Client: The target is a HicB-like antitoxin domain-containing protein from Burkholderiaceae.

Target sequence: MQYPIYVHGDSRSGFRASFADLPLACAHGATLDELRSNAQGAVELQYDRSEQLIPAPTGSMSELQSLAMDDGQGIWMYVEINLVRVTSQAVSVEFSLPESLLRQVDACAKQRHLTRSAFFALAAAREVGGHRNG

Starting minibinder: MSLDELFERFERAASSPEQRRAYRQFRRAYERNGPDLRKVSNDAGEAFSRALSDEAADVYFELRRALRRWARSQ

Structure prediction before any mutation:
């Protein structure tokens, strides 16, 4: 799956990059090819044995350019991440919802560039964190 | 160095038909939006970012530096 990264540096000093969708994953490389290879390892390092779901990649250039990491000194590029290689402690669950509620969830998740699973995981994490409605 | 020369370097950096189309699309976006590379990248969209090679990225950074130098000297 292709993920956008924001790359700083040059061929003399080396390159560094941060993921738009994976905020704790960052990579370095002397070349962009090395950077792409190290980006796979950075994702594996962050999500190995993690219960966090891996977010879907942002596909909109307008959204990417609105992010704080876009300081105007770098370039957006995409890197191929093999998600099958990422070992995760996440478990699959099945449950039922009213169809109209699920449609609202999917619409909201799509607008935020989240998978259905990522949406539910974030919502559950907020509730487990003890925040109160009202 | 002239802008035509820099865009010719983009085309020479392309090693596939997909890269050539993406880099031509970036050039057309530049012709529409002028020297603001954020607007150019927005108009060119994700296709340019997905097609970047090491050489094309180096040319992009050189283009940005050249445009910034020209803006300061004008």
């Amino acid at each position: 799956m292709q993920y956008p990264i924001y790359v700083h540096g040059d061929s003399r000093s080396g390159f560094r990059a941060s993921f738009a969708d994976l905020p704790l994953a960052c990579a370095h490389g002397a070349t962009l090819d090395e950077l792409r290879s190290n980006a796979q390892g950075a994702v594996e390092l962050q999500y190995d044995r993690s219960e966090q779901l891996i977010p879907a990649p942002t596909g909109s250039m307008s959204e990417l350019q609105s992010l704080a990491m876009d300081d105007g000194q770098g370039i957006w590029m995409y890197v191929e991440i093999n998600l099958v290689r990422v070992t995760s402690q996440a478990v699959s669950v099945e449950f039922s919802l009213p169809e109209s509620l699920l449609r609202q969830v999917d619409a909201c998740a799509k607008q935020r560039h989240l998978t259905r699973s990522a949406f539910f995981a974030l919502a559950a994490a907020r509730e487990v964190g003890g925040h109160r409605n009202g | 160095m002239s802008l035509d020369e820099l865009f010719e370097r983009f085309e020479r950096a392309a090693s596939s038909p997909e890269q050539r189309r993406a880099y031509r699309q970036f050039r057309r976006a530049y012709e529409r939006n002028g020297p603001d590379l954020r607007k150019v990248s927005n108009d060119a969209g994700e296709a340019f970012s997905r097609a970047l090679s090491d050489e094309a990225a180096d040319v992009y950074f050189e283009l940005r530096r050249a445009l910034r130098r020209w803006a300061r000297s004008q």

Consultant: All the structures and binding effects here come from calculation, not from measurement.

Client: What does the first step, E46D with F61D, do to the binder?

Consultant: It is predicted to bind far worse. Originally, binder Glu46 hydrogen-bonds to the backbone of target Met61 and lies against Tyr78, while binder Phe61 rests on target Gly74 and Ile75. The variant has no reliable placement. A charge beside nonpolar Ile75 may be costly, but neither substitution is isolated.

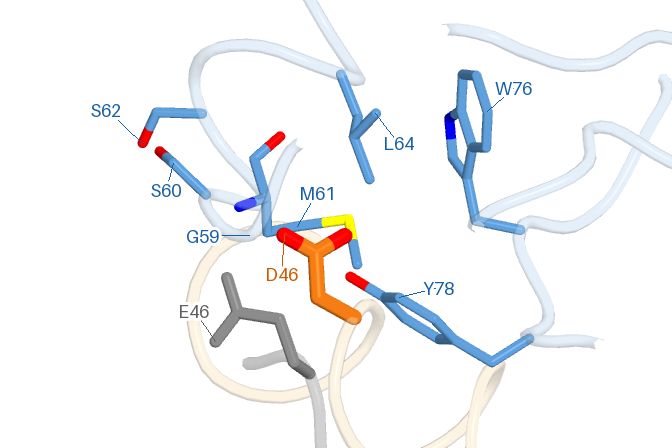
E46D overlaid on the parent pose near target Met61 and Tyr78, with the old side chain gray, the new one orange and target residues blue. Only one of the repeated predictions is pictured each time, with dashes for its possible hydrogen bonds; the text counts only contacts that most of the models share.

Client: What about N42Y with F61L?

Consultant: That pair scores below the parent sequence. Binder Asn42 hydrogen-bonds to target Ser62 and Gln65, whereas tyrosine only leans on them. Binder Leu61 keeps the phenylalanine's partners and adds target Phe15, so lost hydrogen bonds seem the likelier cause.

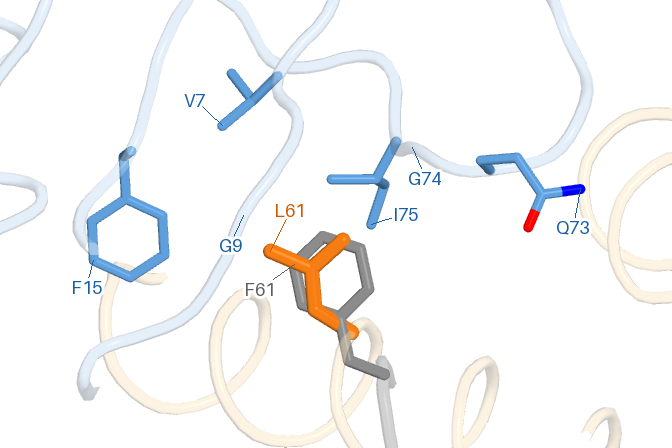
F61L beside target Phe15, Gly74 and Ile75.

Client: And G45Q?

Consultant: It is expected to hurt. Binder Gly45 only grazes target Met61. Glutamine presses against it and bonds to target Gln65, but binder Arg38 loses its hydrogen bonds to Gln65, suggesting that the added bulk disturbs its neighbors.

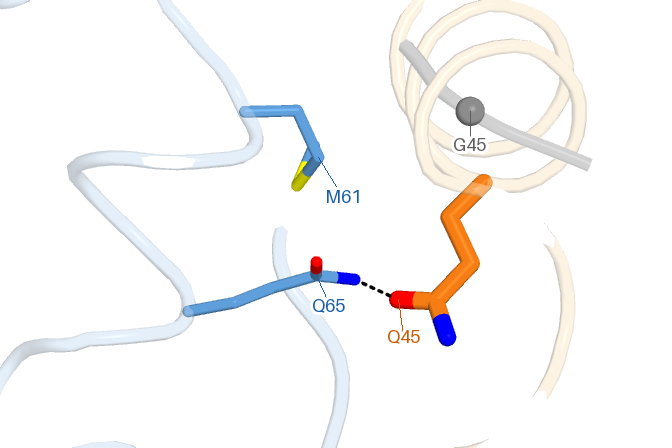
G45Q near target Met61 and Gln65, with the old binder overlaid on the new pose.

Client: How do R64V and R68D fare together?

Consultant: They score about level with the parent sequence, which stays. Binder Val64 still touches target Gln73 but gives up arginine's hydrogen bonds to the backbone of that loop. Binder Asp68 bonds to Gln73, as Arg68 does. New packing elsewhere may offset the loss.

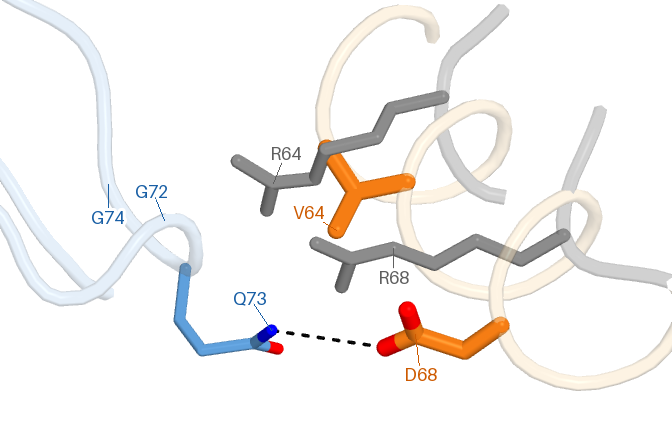
R64V and R68D beside target Gly72, Gln73 and Gly74.

Client: What does Y60V do?

Consultant: It is expected to reduce affinity. Binder Tyr60 lies against target Ile75, which the shorter valine scarcely reaches, probably leaving that nonpolar side chain less covered.

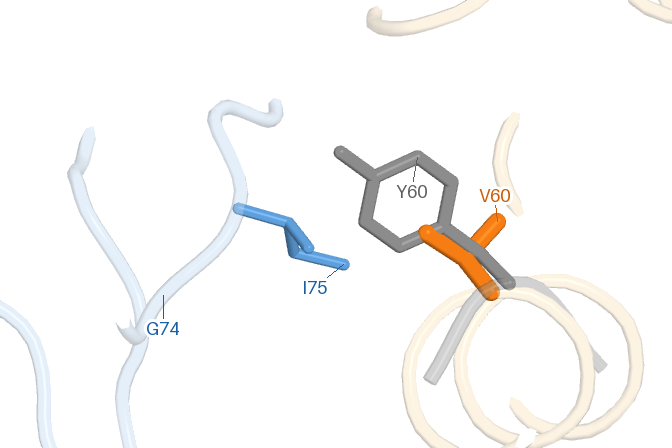
Y60V near target Gly74 and Ile75.

Client: And R64M alone?

Consultant: The calculation strongly disfavors it. Methionine cannot replace binder Arg64's hydrogen bonds to the target backbone from Gly72 to Gly74, and finds no lasting contact. Yet valine loses those bonds too, with no net penalty alongside R68D, so they are an incomplete explanation.

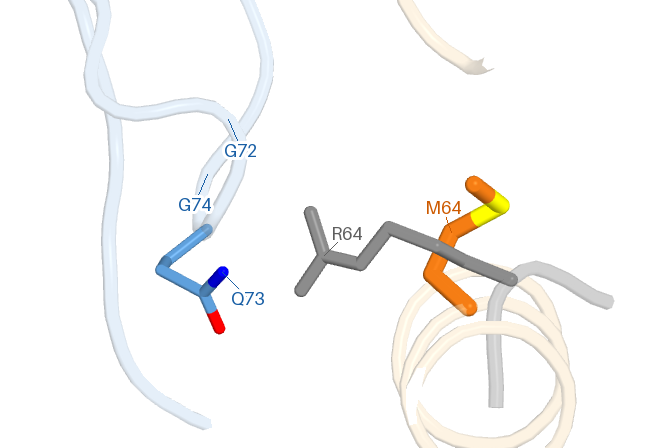
R64M beside target Gly72, Gln73 and Gly74.

Client: What if E46D is paired with S49D?

Consultant: Predicted binding is far worse, and the binder cannot be placed with confidence. In the parent sequence, Ser49 bonds to the backbone of target Trp76 and sits against Tyr78. Two nearby aspartates may be hard to accommodate against that strand.

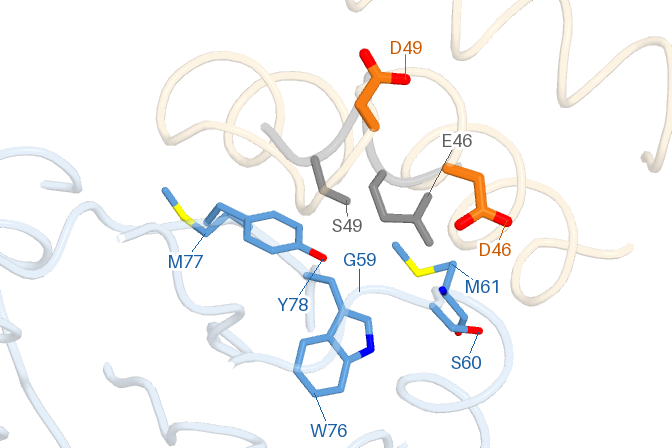
E46D and S49D overlaid on the parent pose near target Met61, Trp76 and Tyr78.

Client: How about S49A?

Consultant: It is predicted to bind better and is carried forward. Binder Ala49 gives up serine's hydrogen bond but nestles against target Trp76 and Tyr78, and binder Ala57 now meets target Met77. A small nonpolar group appears to suit this aromatic stretch.

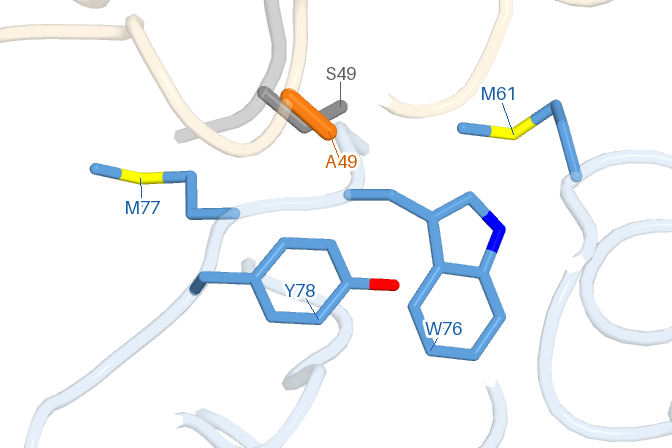
S49A beside target Trp76, Met77 and Tyr78.

Client: What does L52Y do on that background?

Consultant: It scores far below the new parent sequence. Leu52, in a binder loop, touches target Ile75 and Met77 while its backbone bonds to target Arg36. The ring may fit poorly, but there is no dependable pose to inspect.

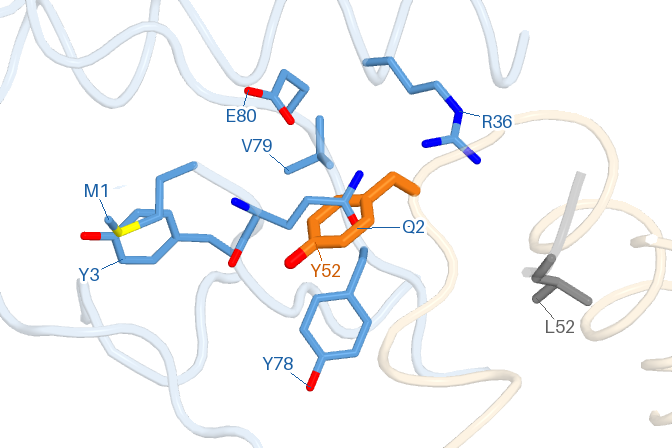
L52Y overlaid on the parent pose, with target Tyr3, Arg36 and Tyr78.

Client: And S41I with R68A?

Consultant: This step is expected to hurt greatly. Binder Ser41 only brushes target Met61 and Gln65, while binder Arg68 makes a hydrogen bond to target Gln73 that alanine's side chain cannot supply. The variant's placement is uncertain, and neither substitution can be blamed alone.

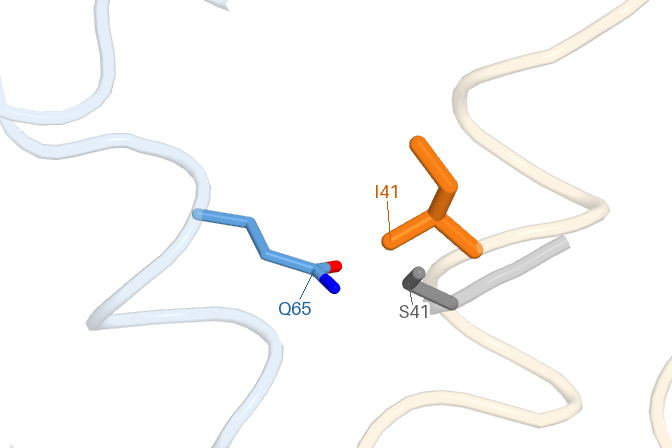
S41I beside target Gln65.

Client: What happens with L52D?

Consultant: It is predicted to bind much worse, with no trustworthy pose. Aspartate puts a charge where binder Leu52 meets target Ile75 and Met77, probably a poor match for those nonpolar side chains.

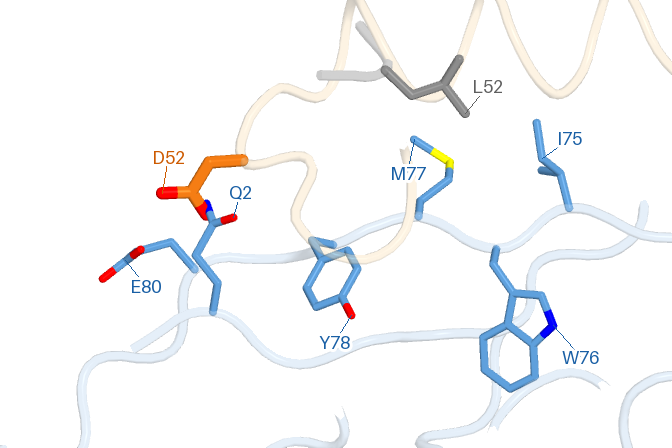
L52D overlaid on the parent pose, with target Ile75, Trp76 and Met77.

Client: What about F48I with R64M?

Consultant: The calculation favors the pair, and both enter the parent sequence. Binder Phe48 grazes target Ile75, whereas Ile48 has no stable contact. Binder Met64 trades arginine's bonds to target Gly72 and Gly74 for a faint touch on Ile75. These changes do not explain the gain, though new packing elsewhere on target Gln65, Met77 and Tyr78 might. Since R64M alone is disfavored on the starting sequence, its effect seems to depend on context.

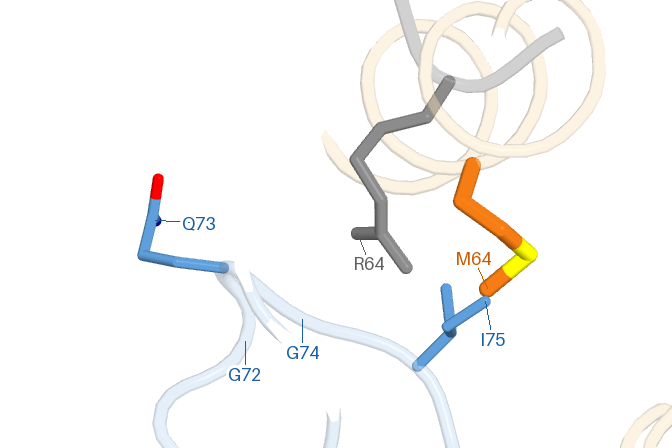
R64M near target Gly72, Gly74 and Ile75.

Client: And S41F with E46D?

Consultant: Together they are expected to enhance affinity, and both are kept. Binder Phe41 loses serine's hydrogen bond to target Gln65 but still lies against it. Binder Asp46 keeps glutamate's contact with target Tyr78 and adds a hydrogen bond to it. Either could contribute, and the earlier pairs containing E46D evidently do not rule out aspartate here.

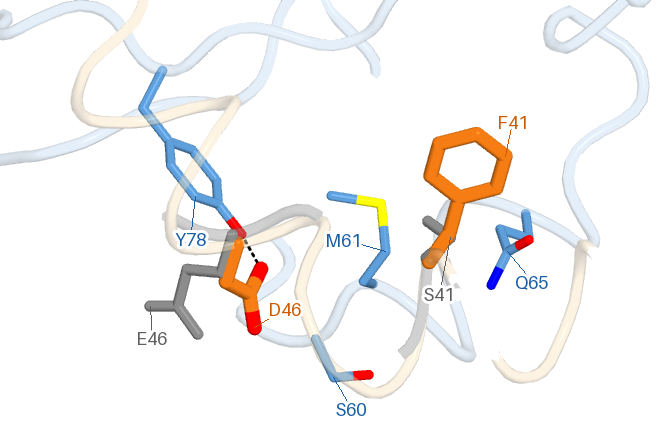
S41F and E46D near target Met61, Gln65 and Tyr78.

Client: How does D46E with R50Y compare?

Consultant: Predicted binding is about the same, so the parent sequence stands. Binder Glu46 loses the hydrogen bond to target Tyr78. Binder Tyr50 keeps arginine's contact with that ring and also reaches target Gln2, so the effects may cancel.

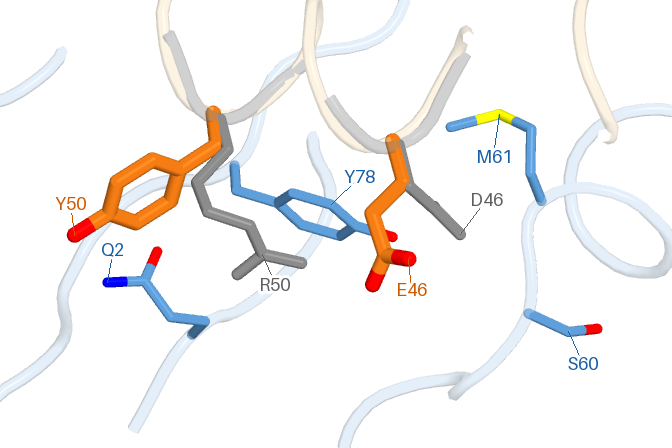
D46E and R50Y near target Gln2 and Tyr78.

Client: What about L52Y with S53D?

Consultant: The pair scores far below the parent sequence. Binder Tyr52 retains leucine's contacts with target Leu32, Arg36 and Met77, adding Ile75 and a bond to the Trp76 backbone. Binder residue 53 hardly reaches target Leu32 either way. The contacts leave the drop unexplained, though it echoes L52Y alone.

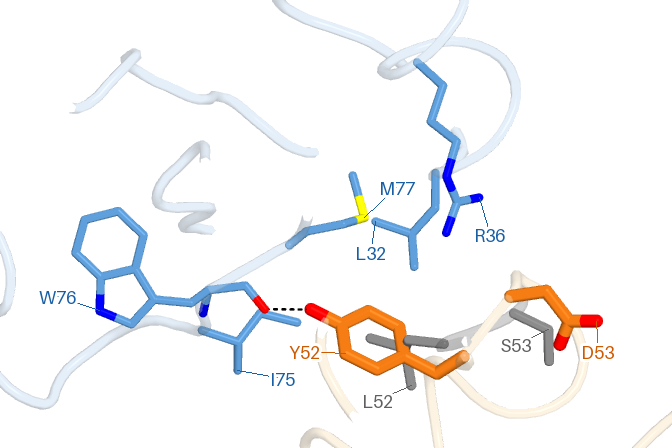
L52Y and S53D near target Leu32, Arg36 and Met77.

Client: And G45Q with D46E?

Consultant: That step is strongly disfavored by the calculation. Binder Gln45 gains a hydrogen bond to target Gln65, while binder Arg38 and Asn42 lose theirs. Binder Glu46 meets target Met61 in place of aspartate's partner, Tyr78.

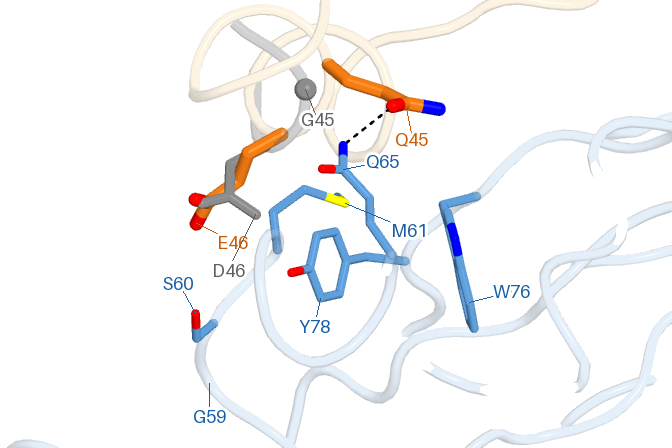
G45Q and D46E near target Met61, Gln65 and Tyr78.

Client: What does G45Q do by itself here?

Consultant: It is expected to reduce affinity sharply, so D46E is not needed for a large drop. Glutamine again bonds to target Gln65, and binder Arg38 and Asn42 again lose their bonds to it. Glycine probably leaves room for those neighbors to reach Gln65.

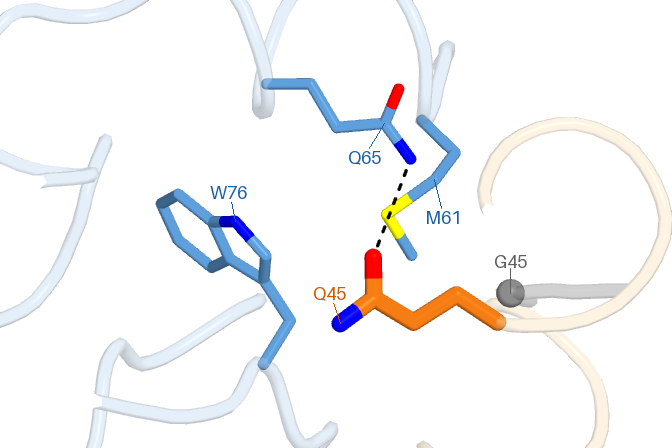
G45Q beside target Met61, Gln65 and Trp76.

Client: And N42H?

Consultant: It is predicted to bind far worse. Binder Asn42 touches target Ser62 and bonds to Gln65, whereas histidine merely skims Ser62. As with tyrosine, a ring seems unable to reproduce the small amide's hydrogen bonding.

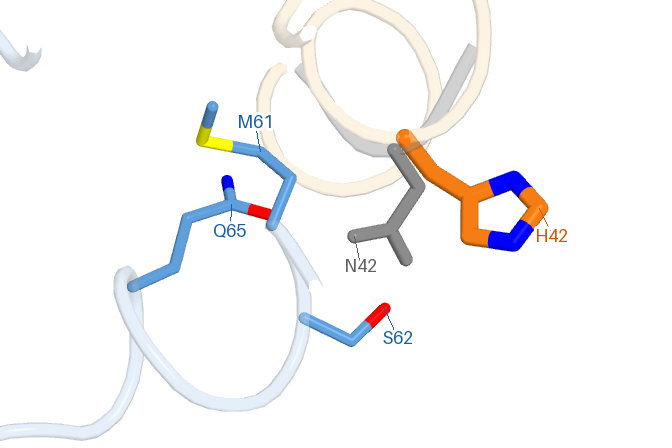
N42H beside target Met61, Ser62 and Gln65.

Client: Which design comes out best overall?

Consultant: The one carrying S41F, E46D, F48I, S49A and R64M. It is predicted to bind far better than the start, with a confidently modelled interface.

Its sequence: MSLDELFERFERAASSPEQRRAYRQFRRAYERNGPDLRKVFNDAGDAIARALSDEAADVYFELMRALRRWARSQ

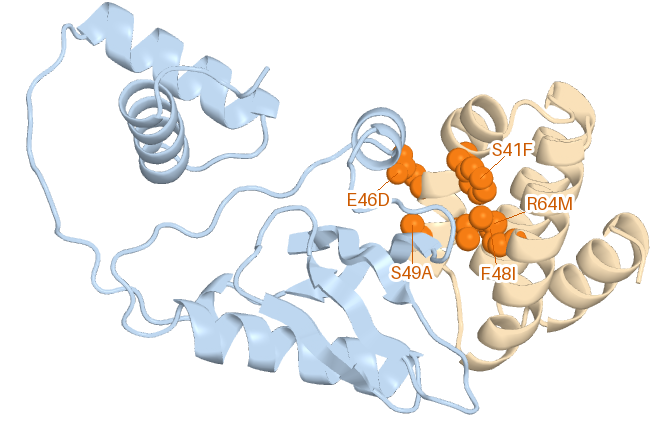
The final complex, with the target pale blue, the binder pale orange and side chains that differ from the start as orange spheres.

Client: So what does this target want from a binder?

Consultant: The predictions favor nonpolar cover for the target strand from Ile75 to Tyr78. The binder supplies a small Ala49 against Met77 and Tyr78, Leu52 against Met77, and aromatic Tyr60 and Phe61 over Ile75.

Around that patch, they favor hydrogen bonds from binder Asn42 and the Arg38 backbone to target Gln65, with binder Gly45 apparently leaving space. Binder Asp46 bonds to target Tyr78, and binder Asp54, Asp58 and Arg68 bond to the target backbone at Leu32, Ser11 and Gly72, respectively. The binder's Phe41 with Asp46, and Ile48 with Met64, are supported only as pairs.

The calculations argue against glutamine at binder position 45, rings at 42, tyrosine or aspartate at 52, and valine at 60. Aspartate at 49 or 61 is also suspect, though each appears only alongside another substitution.